# Mutations in a minibinder against a LytTR family regulator

The target was a LytTR family transcriptional regulator from Chitinophagaceae.

Target sequence: MDQQEWKACAFPHPEKYKRRFLIRINEKLIPIGVEDIAYFFVDNNITFIRTTDDKRYVLEHSLTELQSLLDPAQFFRINRAHLICFNAITGITVHHSGRLRLTLVPPFREEVFVSRDKVPDFKRWIGG

Starting binder: QPPPKLSYDFVVKRLRGRWYVVVYEAEESNPPAPTGVRLVRFASRADAERFKRRGEARVRAAQ

Structure prediction before any mutation:
């Protein structure tokens, strides 16, 4: 009986989430690994990547589409305009409106809030 | 100290059913540092392509 290696093993399941985005800028092709993405945000209904080294690129996906493509352990939809990576969060502050204010790296130009309806799920996602 | 030189890339895209020129702006440093991205919306592809051509020409003329 030599089943221990696979039944009790903490080996990760095969990945079924997107690993990279390919950005085309005319003749340039720029691969962006998911590990290099700090967050996605929406401005005027257009989706952007913000990378950990503070580059910005336009995507054709909606945030809802991105949620289905990305690992939910790593990315969380905090409001209708932001889908953030855990590692981008450097501060969490309780706001009197019942929302949570987040400090992100790279910093966003406006205050970033976890919407009230998402606060309980966000707390579970952070760890509990 | 002198202002940093900027480079521009103009890309015509259809996003959310509308035509845009995406303007990627970067500082010409080593390595180049992106300073921003802007979108300009157009009613037609032809108008977007014309904006792109004009923008590229202005960049060439400024060099």
């Amino acid at each position: 009986m030599d089943q221990q290696e696979w039944k009790a093993c903490a080996f990760p399941h095969p990945e079924k989430y997107k690993r990279r985005f390919l950005i085309r800028i005319n003749e340039k092709l720029i691969p962006i690994g998911v590990e290099d993405i700090a967050y996605f945000f929406v401005d005027n209904n257009i989706t952007f990547i913000r990378t950990t080294d503070d580059k910005r690129y336009v995507l054709e996906h909606s945030l809802t589409e991105l949620q289905s493509l990305l690992d939910p352990a790593q990315f969380f939809r905090i409001n209708r305009a932001h889908l953030i990576c855990f590692n981008a969060i450097t501060g969490i502050t309780v706001h009197h409106s019942g929302r949570l204010r987040l400090t992100l790296v790279p910093p966003f130009r406006e205050e970033v809030f976890v919407s009230r309806d998402k606060v309980p799920d966000f707390k579970r996602w952070i760890g509990g | 100290q002198p202002p940093p030189k900027l480079s521009y890339d103009f890309v015509v895209k259809r996003l959310r059913g509308r035509w845009y020129v995406v303007v990627y702006e970067a500082e010409e440093s080593n390595p180049p540092a992106p300073t921003g991205v802007r979108l300009v919306r157009f009613a037609s592809r032809a108008d977007a392509e014309r904006f792109k051509r004009r923008g590229e020409a202005r960049v060439r003329a400024a060099q």

All structures here were computed, and every binding outcome is a prediction drawn from them, not a measurement.

## T35→W/L39→W/K52→T

This mutant was predicted to bind worse than the parent sequence, at this point the starting binder. On the binder's third strand, L39 had packed against the target's I46 and F48, whereas the larger tryptophan lay against N44 and I46. In the helix, T52 lost the lysine's hydrogen bond to target N26. W35, like the threonine, only grazed target R56. Either lost contact could have contributed.

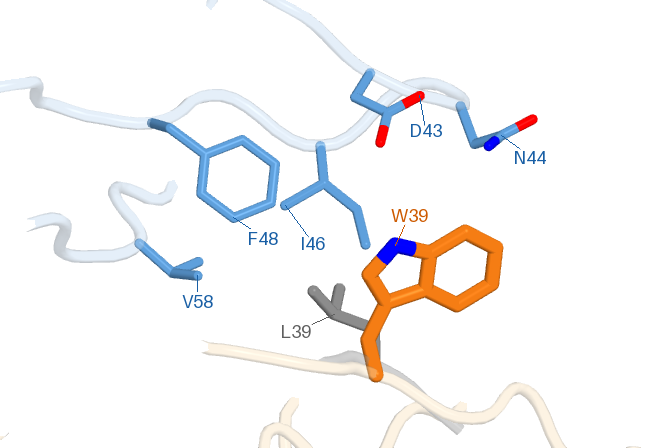
L39→W near target N44, I46 and F48, with the old side chain gray, the new one orange and target residues blue. Throughout, dashed lines are the polar contacts of just the one model drawn; the description keeps to bonds found in a majority of the models.

## V11→D/Y20→V

The modelled interaction got weaker with this pair. On the first strand, D11 still touched target I25 and added a hydrogen bond to the backbone of N26, but it put a charge against a hydrophobic side chain. On the second strand, valine lost the tyrosine's packing on target I46. New contacts elsewhere in the binder evidently did not compensate.

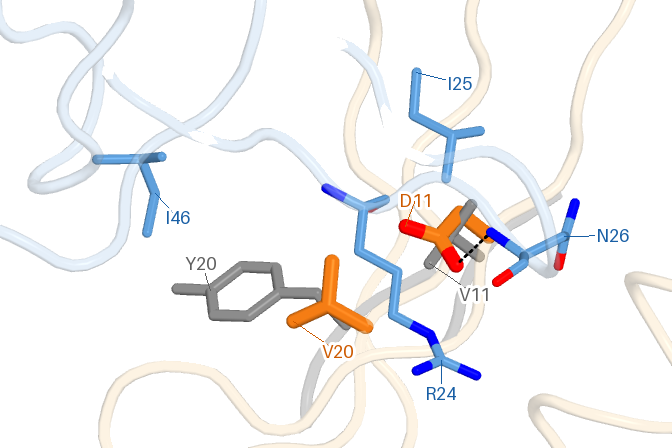
V11→D/Y20→V with target I25, N26 and I46.

## Y24→F

This single mutation brought a large predicted loss, and the mutant could not be placed reliably on the target. Y24, on the second strand, had packed against target I25 and Y57 and hydrogen-bonded to the backbone of V58. Phenylalanine keeps the ring and lacks only the hydroxyl, which suggests that this hydrogen bond anchored the interface.

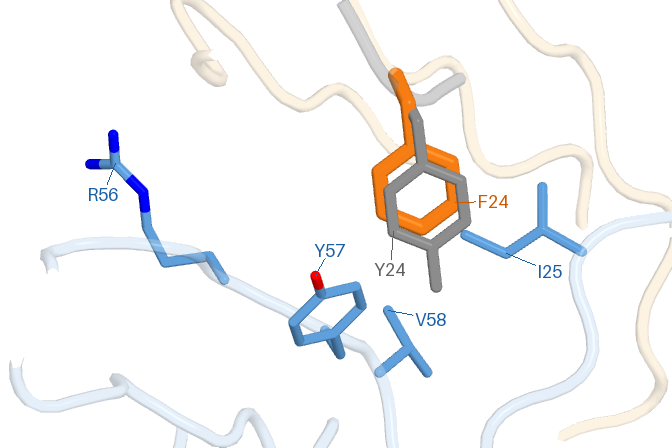
Y24→F laid onto the parent's pose, beside target I25, Y57 and V58.

## D9→Q/F10→L/K52→L

Predicted affinity decreased sharply, leaving no trustworthy model of the complex. On the first strand, D9 had packed on target I25 and formed a salt bridge with K28, which neutral glutamine cannot make. The binder's F10 backbone and K52 side chain had both hydrogen-bonded to target N26, and leucine at 52 has no polar group to offer. The three effects could not be separated.

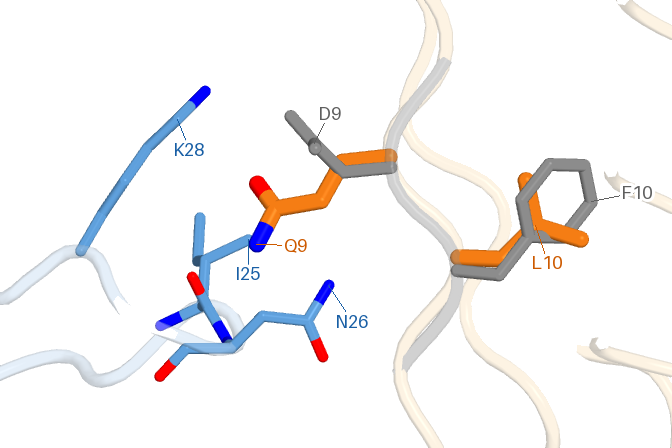
D9→Q/F10→L laid onto the parent's pose, near target I25, N26 and K28.

## Y24→I

The isoleucine mutant was predicted to bind far worse, and its position on the target was uncertain. It removed both the ring that had met target I25 and Y57 and the hydroxyl that had reached the V58 backbone. Together with the phenylalanine result, this implied that hydrophobicity alone was not enough at binder position 24.

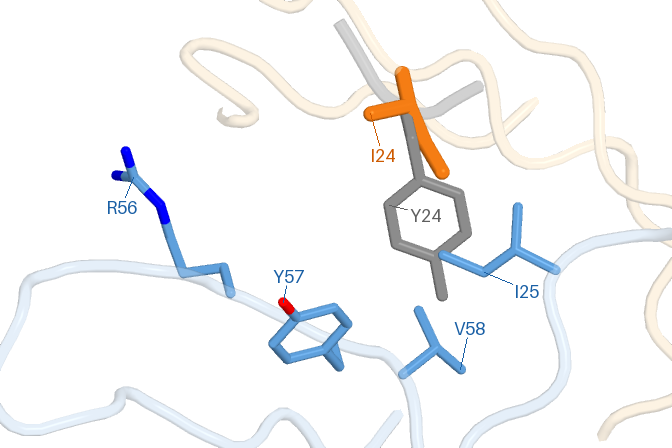
Y24→I laid onto the parent's pose, with target I25, Y57 and V58.

## F10→A/K13→E

These first-strand mutations gave a predicted loss. A10 kept the hydrogen bond to target N26, which needs only the binder's backbone. K13 had been in marginal contact with target R24 and E60, and its replacement put a negative charge close to E60. Repulsion is a plausible cause, although removing the F10 ring may also have mattered.

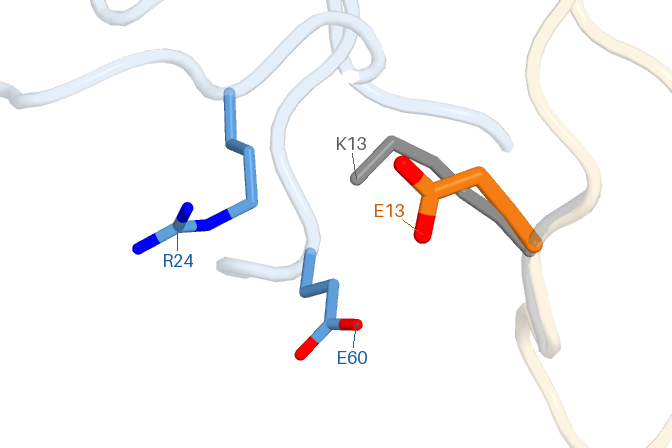
K13→E beside target R24 and E60.

## Y20→I/P34→E

Predicted affinity decreased for this mutant. Loop residue P34 had only brushed target D54, K55 and R56, while glutamate packed on K55 and formed a salt bridge with R56. However, I20 scarcely reached target I46, where the tyrosine had packed, and binder L15 lost contact with target V58. The reduced hydrophobic packing may have outweighed the new charge pair.

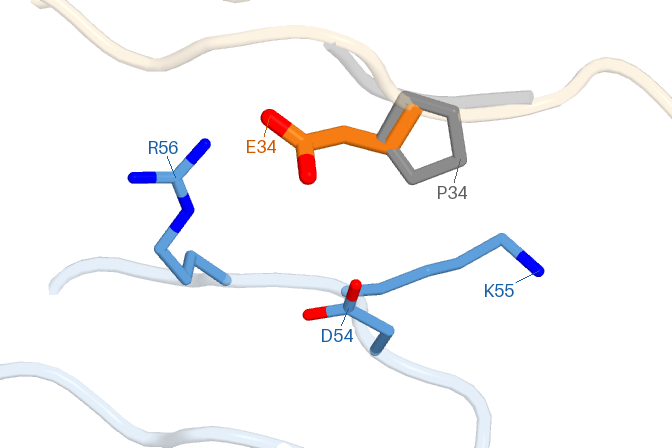
P34→E with target D54, K55 and R56.

## L39→K

The modelled interaction got much weaker, and no dependable binding arrangement emerged. Leucine had rested on the target's I46 and F48. Lysine would bring a charge to that nonpolar patch with no obvious compensation for shedding its water, a likely reason for so large an effect from one mutation.

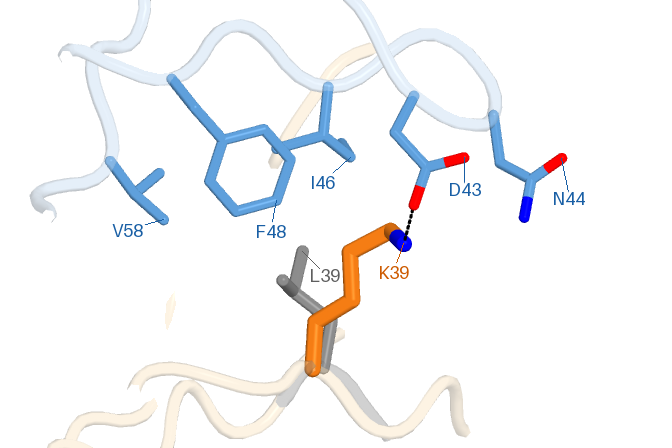
L39→K near target I46, F48 and V58.

## L15→D/R16→K

A large predicted loss followed, with the binder's placement left in doubt. L15, on the first strand, had packed against target I46, V58 and E60, so aspartate would face two hydrophobic residues and a like charge. In the adjoining loop, R16 had hydrogen-bonded to target T47 and the backbones of N45 and H61. Lysine keeps the charge but offers fewer hydrogen-bond donors. Both changes may have hurt.

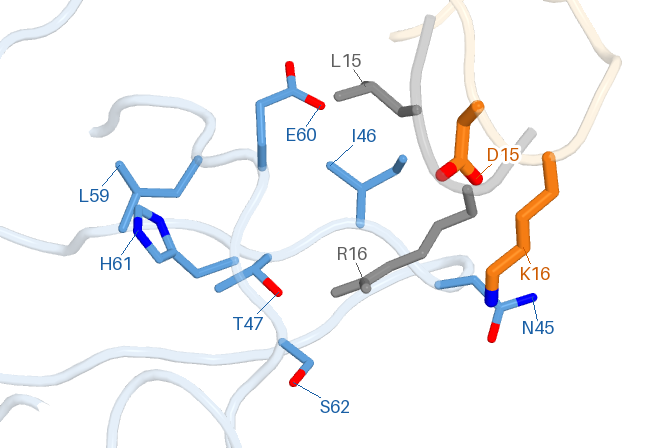
L15→D/R16→K with target N45, I46, T47, E60 and H61.

## R16→W

Tryptophan here was predicted to bind worse. It preserved the arginine's packing on target S62 and the hydrogen bond to the N45 backbone, but lost the bonds to T47 and H61. Binder P34 and T35 gained contacts elsewhere, yet this polar site appeared to suit arginine's several donors better than a bulky ring with one.

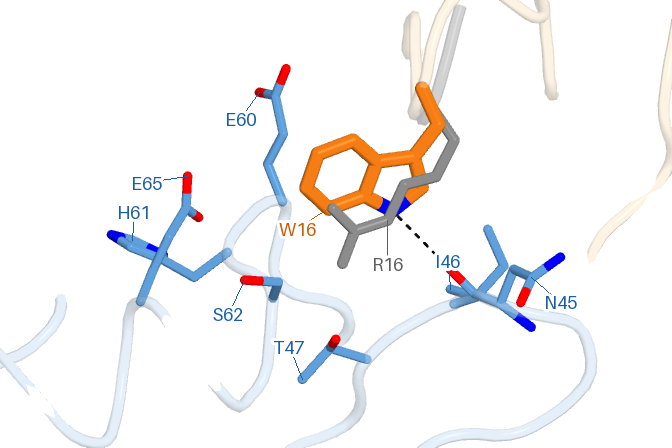
R16→W among target N45, T47, H61 and S62.

## R14→L/T35→S

Predicted affinity increased, and this mutant became the parent sequence. T35 had hardly touched target R56. Serine made a backbone-to-backbone hydrogen bond with target D54 and bonded to R56 through both its backbone and its hydroxyl. Nearby, binder A33 gained a backbone hydrogen bond to target K55, and V37 packed on R56. First-strand position 14 only skimmed target E60 with either side chain. The contacts pointed to the smaller serine letting the third strand settle closer, though it was never tested alone.

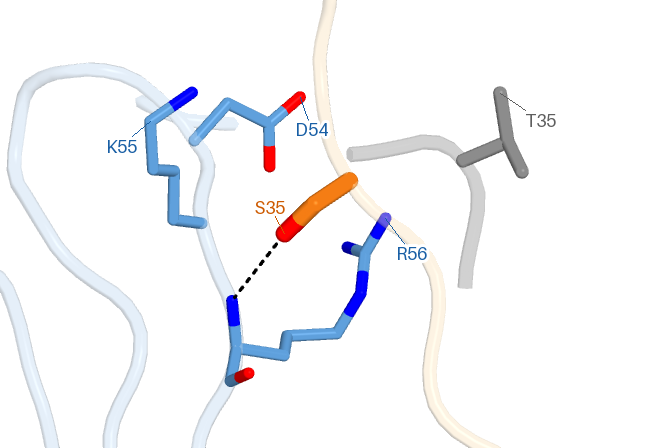
T35→S beside target D54, K55 and R56.

## A33→Q/L39→F

This mutant was predicted to bind much worse than the new parent sequence and yielded no credible complex. Loop residue A33 had bonded to target K55 through its backbone, which glutamine could in principle also do. Phenylalanine may have been too bulky for leucine's place on target I46 and F48, consistent with the earlier tryptophan, but neither aromatic residue was tried alone.

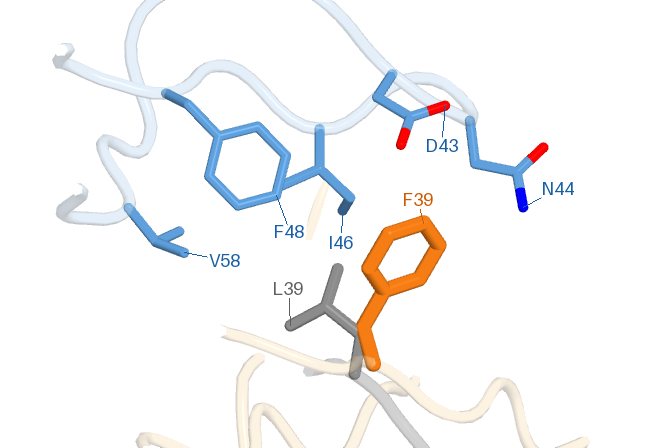
L39→F near target I46, F48 and V58.

## K13→N/K52→R

The result was a predicted loss. In the parent sequence, K13 now formed a salt bridge with target E60, whereas the shorter, neutral asparagine made no lasting contact. R52 retained the positive charge but only grazed target N26, to which lysine had hydrogen-bonded. Two polar links were thus given up together.

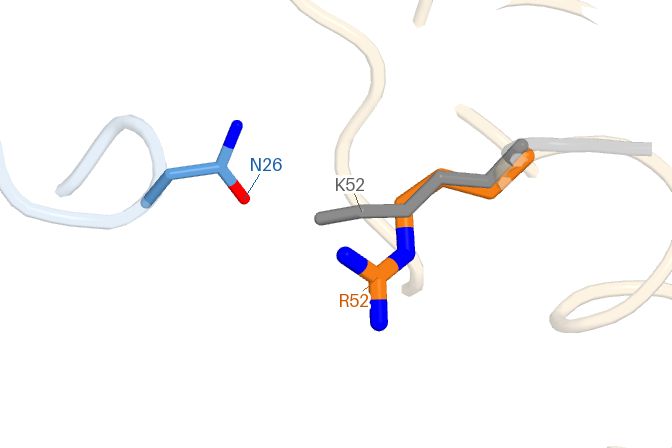
K52→R beside target N26.

## V22→P/P32→D

Predicted affinity decreased steeply. P22 still packed on target V58, but proline lacks a backbone NH and may have distorted the middle of the binder's sheet. Loop position 32 traded a faint contact with target K55 for an equally faint one with K28. Elsewhere, binder K13 and L15 lost their contacts with target E60, and A33 lost its bond to K55, suggesting a wider disturbance.

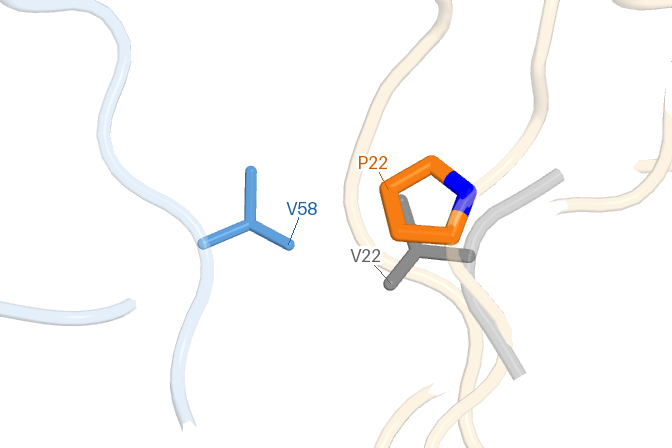
V22→P against target V58.

## D9→E/R16→H/Y24→F

This combination was predicted to bind far worse, and its docking was unreliable. E9 lengthened the side chain that had paired with target K28. H16 replaced an arginine that by now only brushed target N45, I46 and S62. F24 again removed the hydroxyl that bonded to the target's V58 backbone. Since Y24→F alone had caused a large predicted loss, little could be inferred about the other two.

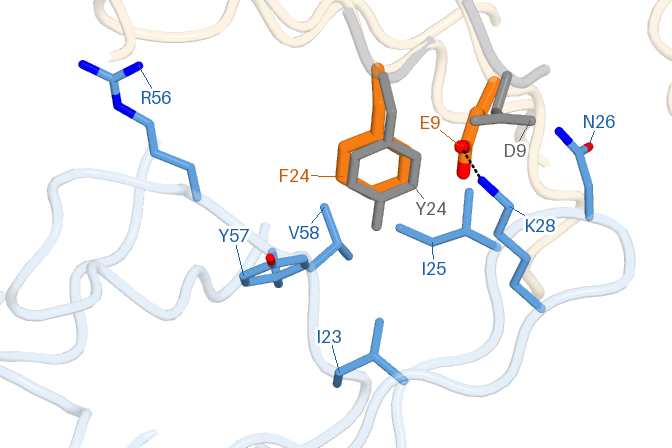
Y24→F/D9→E with target I25, K28, Y57 and V58.

## P32→F/A33→N/G55→E

The modelled interaction got stronger, and all three mutations were carried forward. Where P32 had barely reached target K55, phenylalanine packed on K28 and I30 and made a backbone hydrogen bond to Y57. N33 packed on target K55 in place of alanine's backbone bond. Binder P31 also gained a hydrogen bond to target K28, while P34 paired with the R56 backbone and packed on Y57. Helix position 55 of the binder stayed out of contact. The more extensively engaged loop was the likely source of the gain, though no single mutation could be credited.

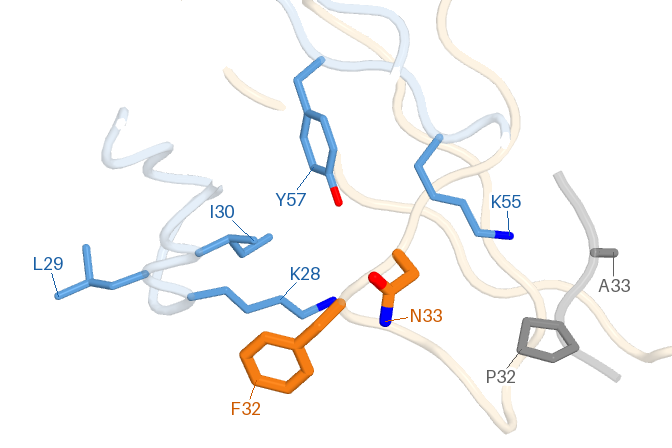
P32→F/A33→N near target K28, I30, K55 and Y57, with the old binder laid onto the new pose.

## N30→D

This loop mutation gave a predicted gain and joined the parent sequence. Both asparagine and aspartate touched target K55 only lightly, and binder R16 lost a hydrogen bond to the target's E60 backbone, so direct contacts did not explain the result. Longer-range attraction between the new negative charge and K55 is one possibility.

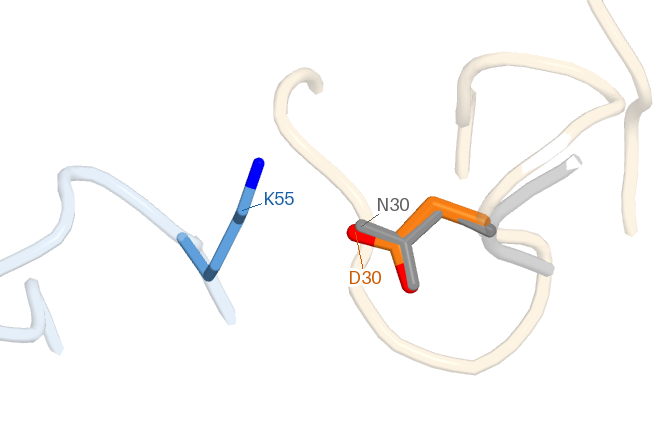
N30→D near target K55.

## R16→Y/K52→R

With these mutations, predicted affinity decreased. Y16 packed on target I46 and hydrogen-bonded to the E60 backbone, more than arginine's slight contacts had provided. But R52 again failed to keep the bond to target N26, and binder L15 and V22 both came off target V58. Those losses may have cost more than the tyrosine added.

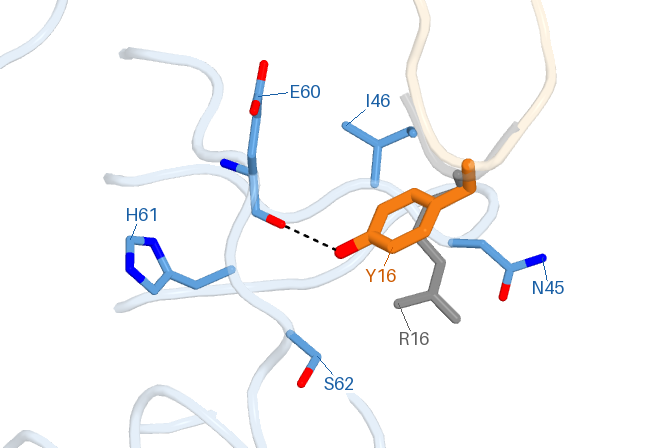
R16→Y with target N45, I46, E60 and S62.

## V22→L/L39→P

This mutant was predicted to bind better and was kept. L22 maintained valine's packing on target V58, and P39 maintained leucine's on I46 and F48. Binder V37 gained contacts with target Y57 and V58, while L15 lost V58, F32 lost I30, and D9 came near the like-charged target E27. A larger residue at 22 and a more compact one at 39 may have improved the hydrophobic fit, but their separate contributions were unknown.

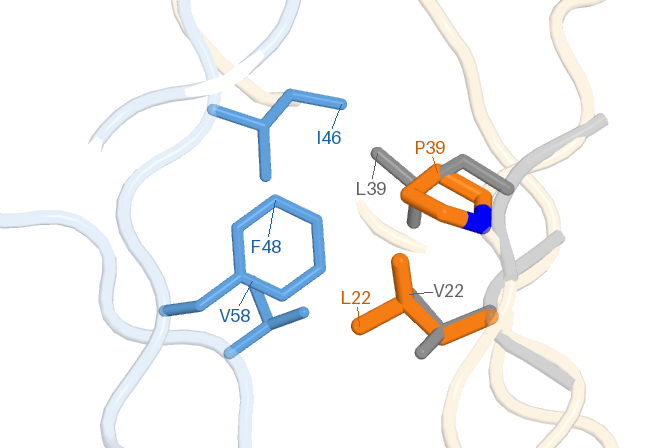
V22→L/L39→P against target I46, F48 and V58.

## The resulting design

The best design carried R14→L/V22→L/N30→D/P32→F/A33→N/T35→S/L39→P/G55→E. It was predicted to bind far better than the starting binder, with a confidently modelled interface in which D30 now formed a salt bridge with target K55.

Final binder: QPPPKLSYDFVVKLLRGRWYVLVYEAEESDPFNPSGVRPVRFASRADAERFKRREEARVRAAQ

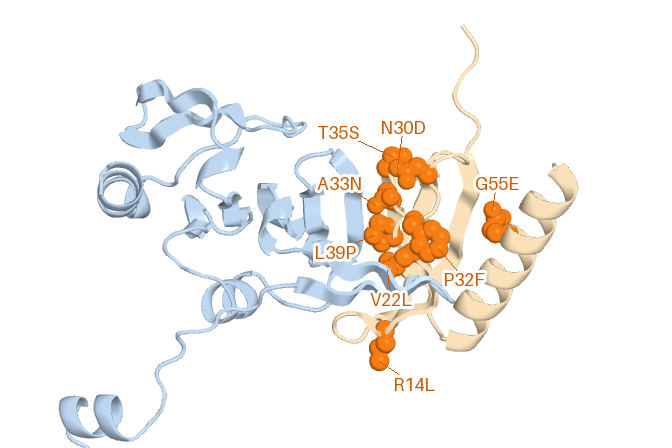
The final complex, with the target pale blue, the binder pale orange and the side chains that differ from the start as orange spheres.

## What the target wants from a binder

The predictions favored a hydrophobic sheet face over target I25, I46, F48, Y57 and V58, supplied by binder V11, L15, Y20, L22, Y24, V37 and P39. The clearest requirement was tyrosine at 24, with its hydroxyl reaching the target's V58 backbone. Position 39 did best with a modest nonpolar side chain, leucine or proline.

Around that core, the models favored matched polar partners: binder D9 with target K28, K13 with E60, D30 with K55, and K52 with N26. Arginine remained the preferred residue at binder position 16, although its contacts shifted. Gains also accompanied closer contact between binder residues 31–35 and target K28 and D54–Y57, with phenylalanine at 32, asparagine at 33 and serine at 35.

The single mutations argued against removing the Y24 hydroxyl, putting lysine at 39 or putting tryptophan at 16. Less certainly, because they came in combinations, the predictions disfavored aromatics at 39, smaller side chains at 20, proline at 22, acidic residues at 11, 13 or 15, and replacing K52. An added salt bridge or hydrogen bond did not rescue mutants that also gave up hydrophobic packing.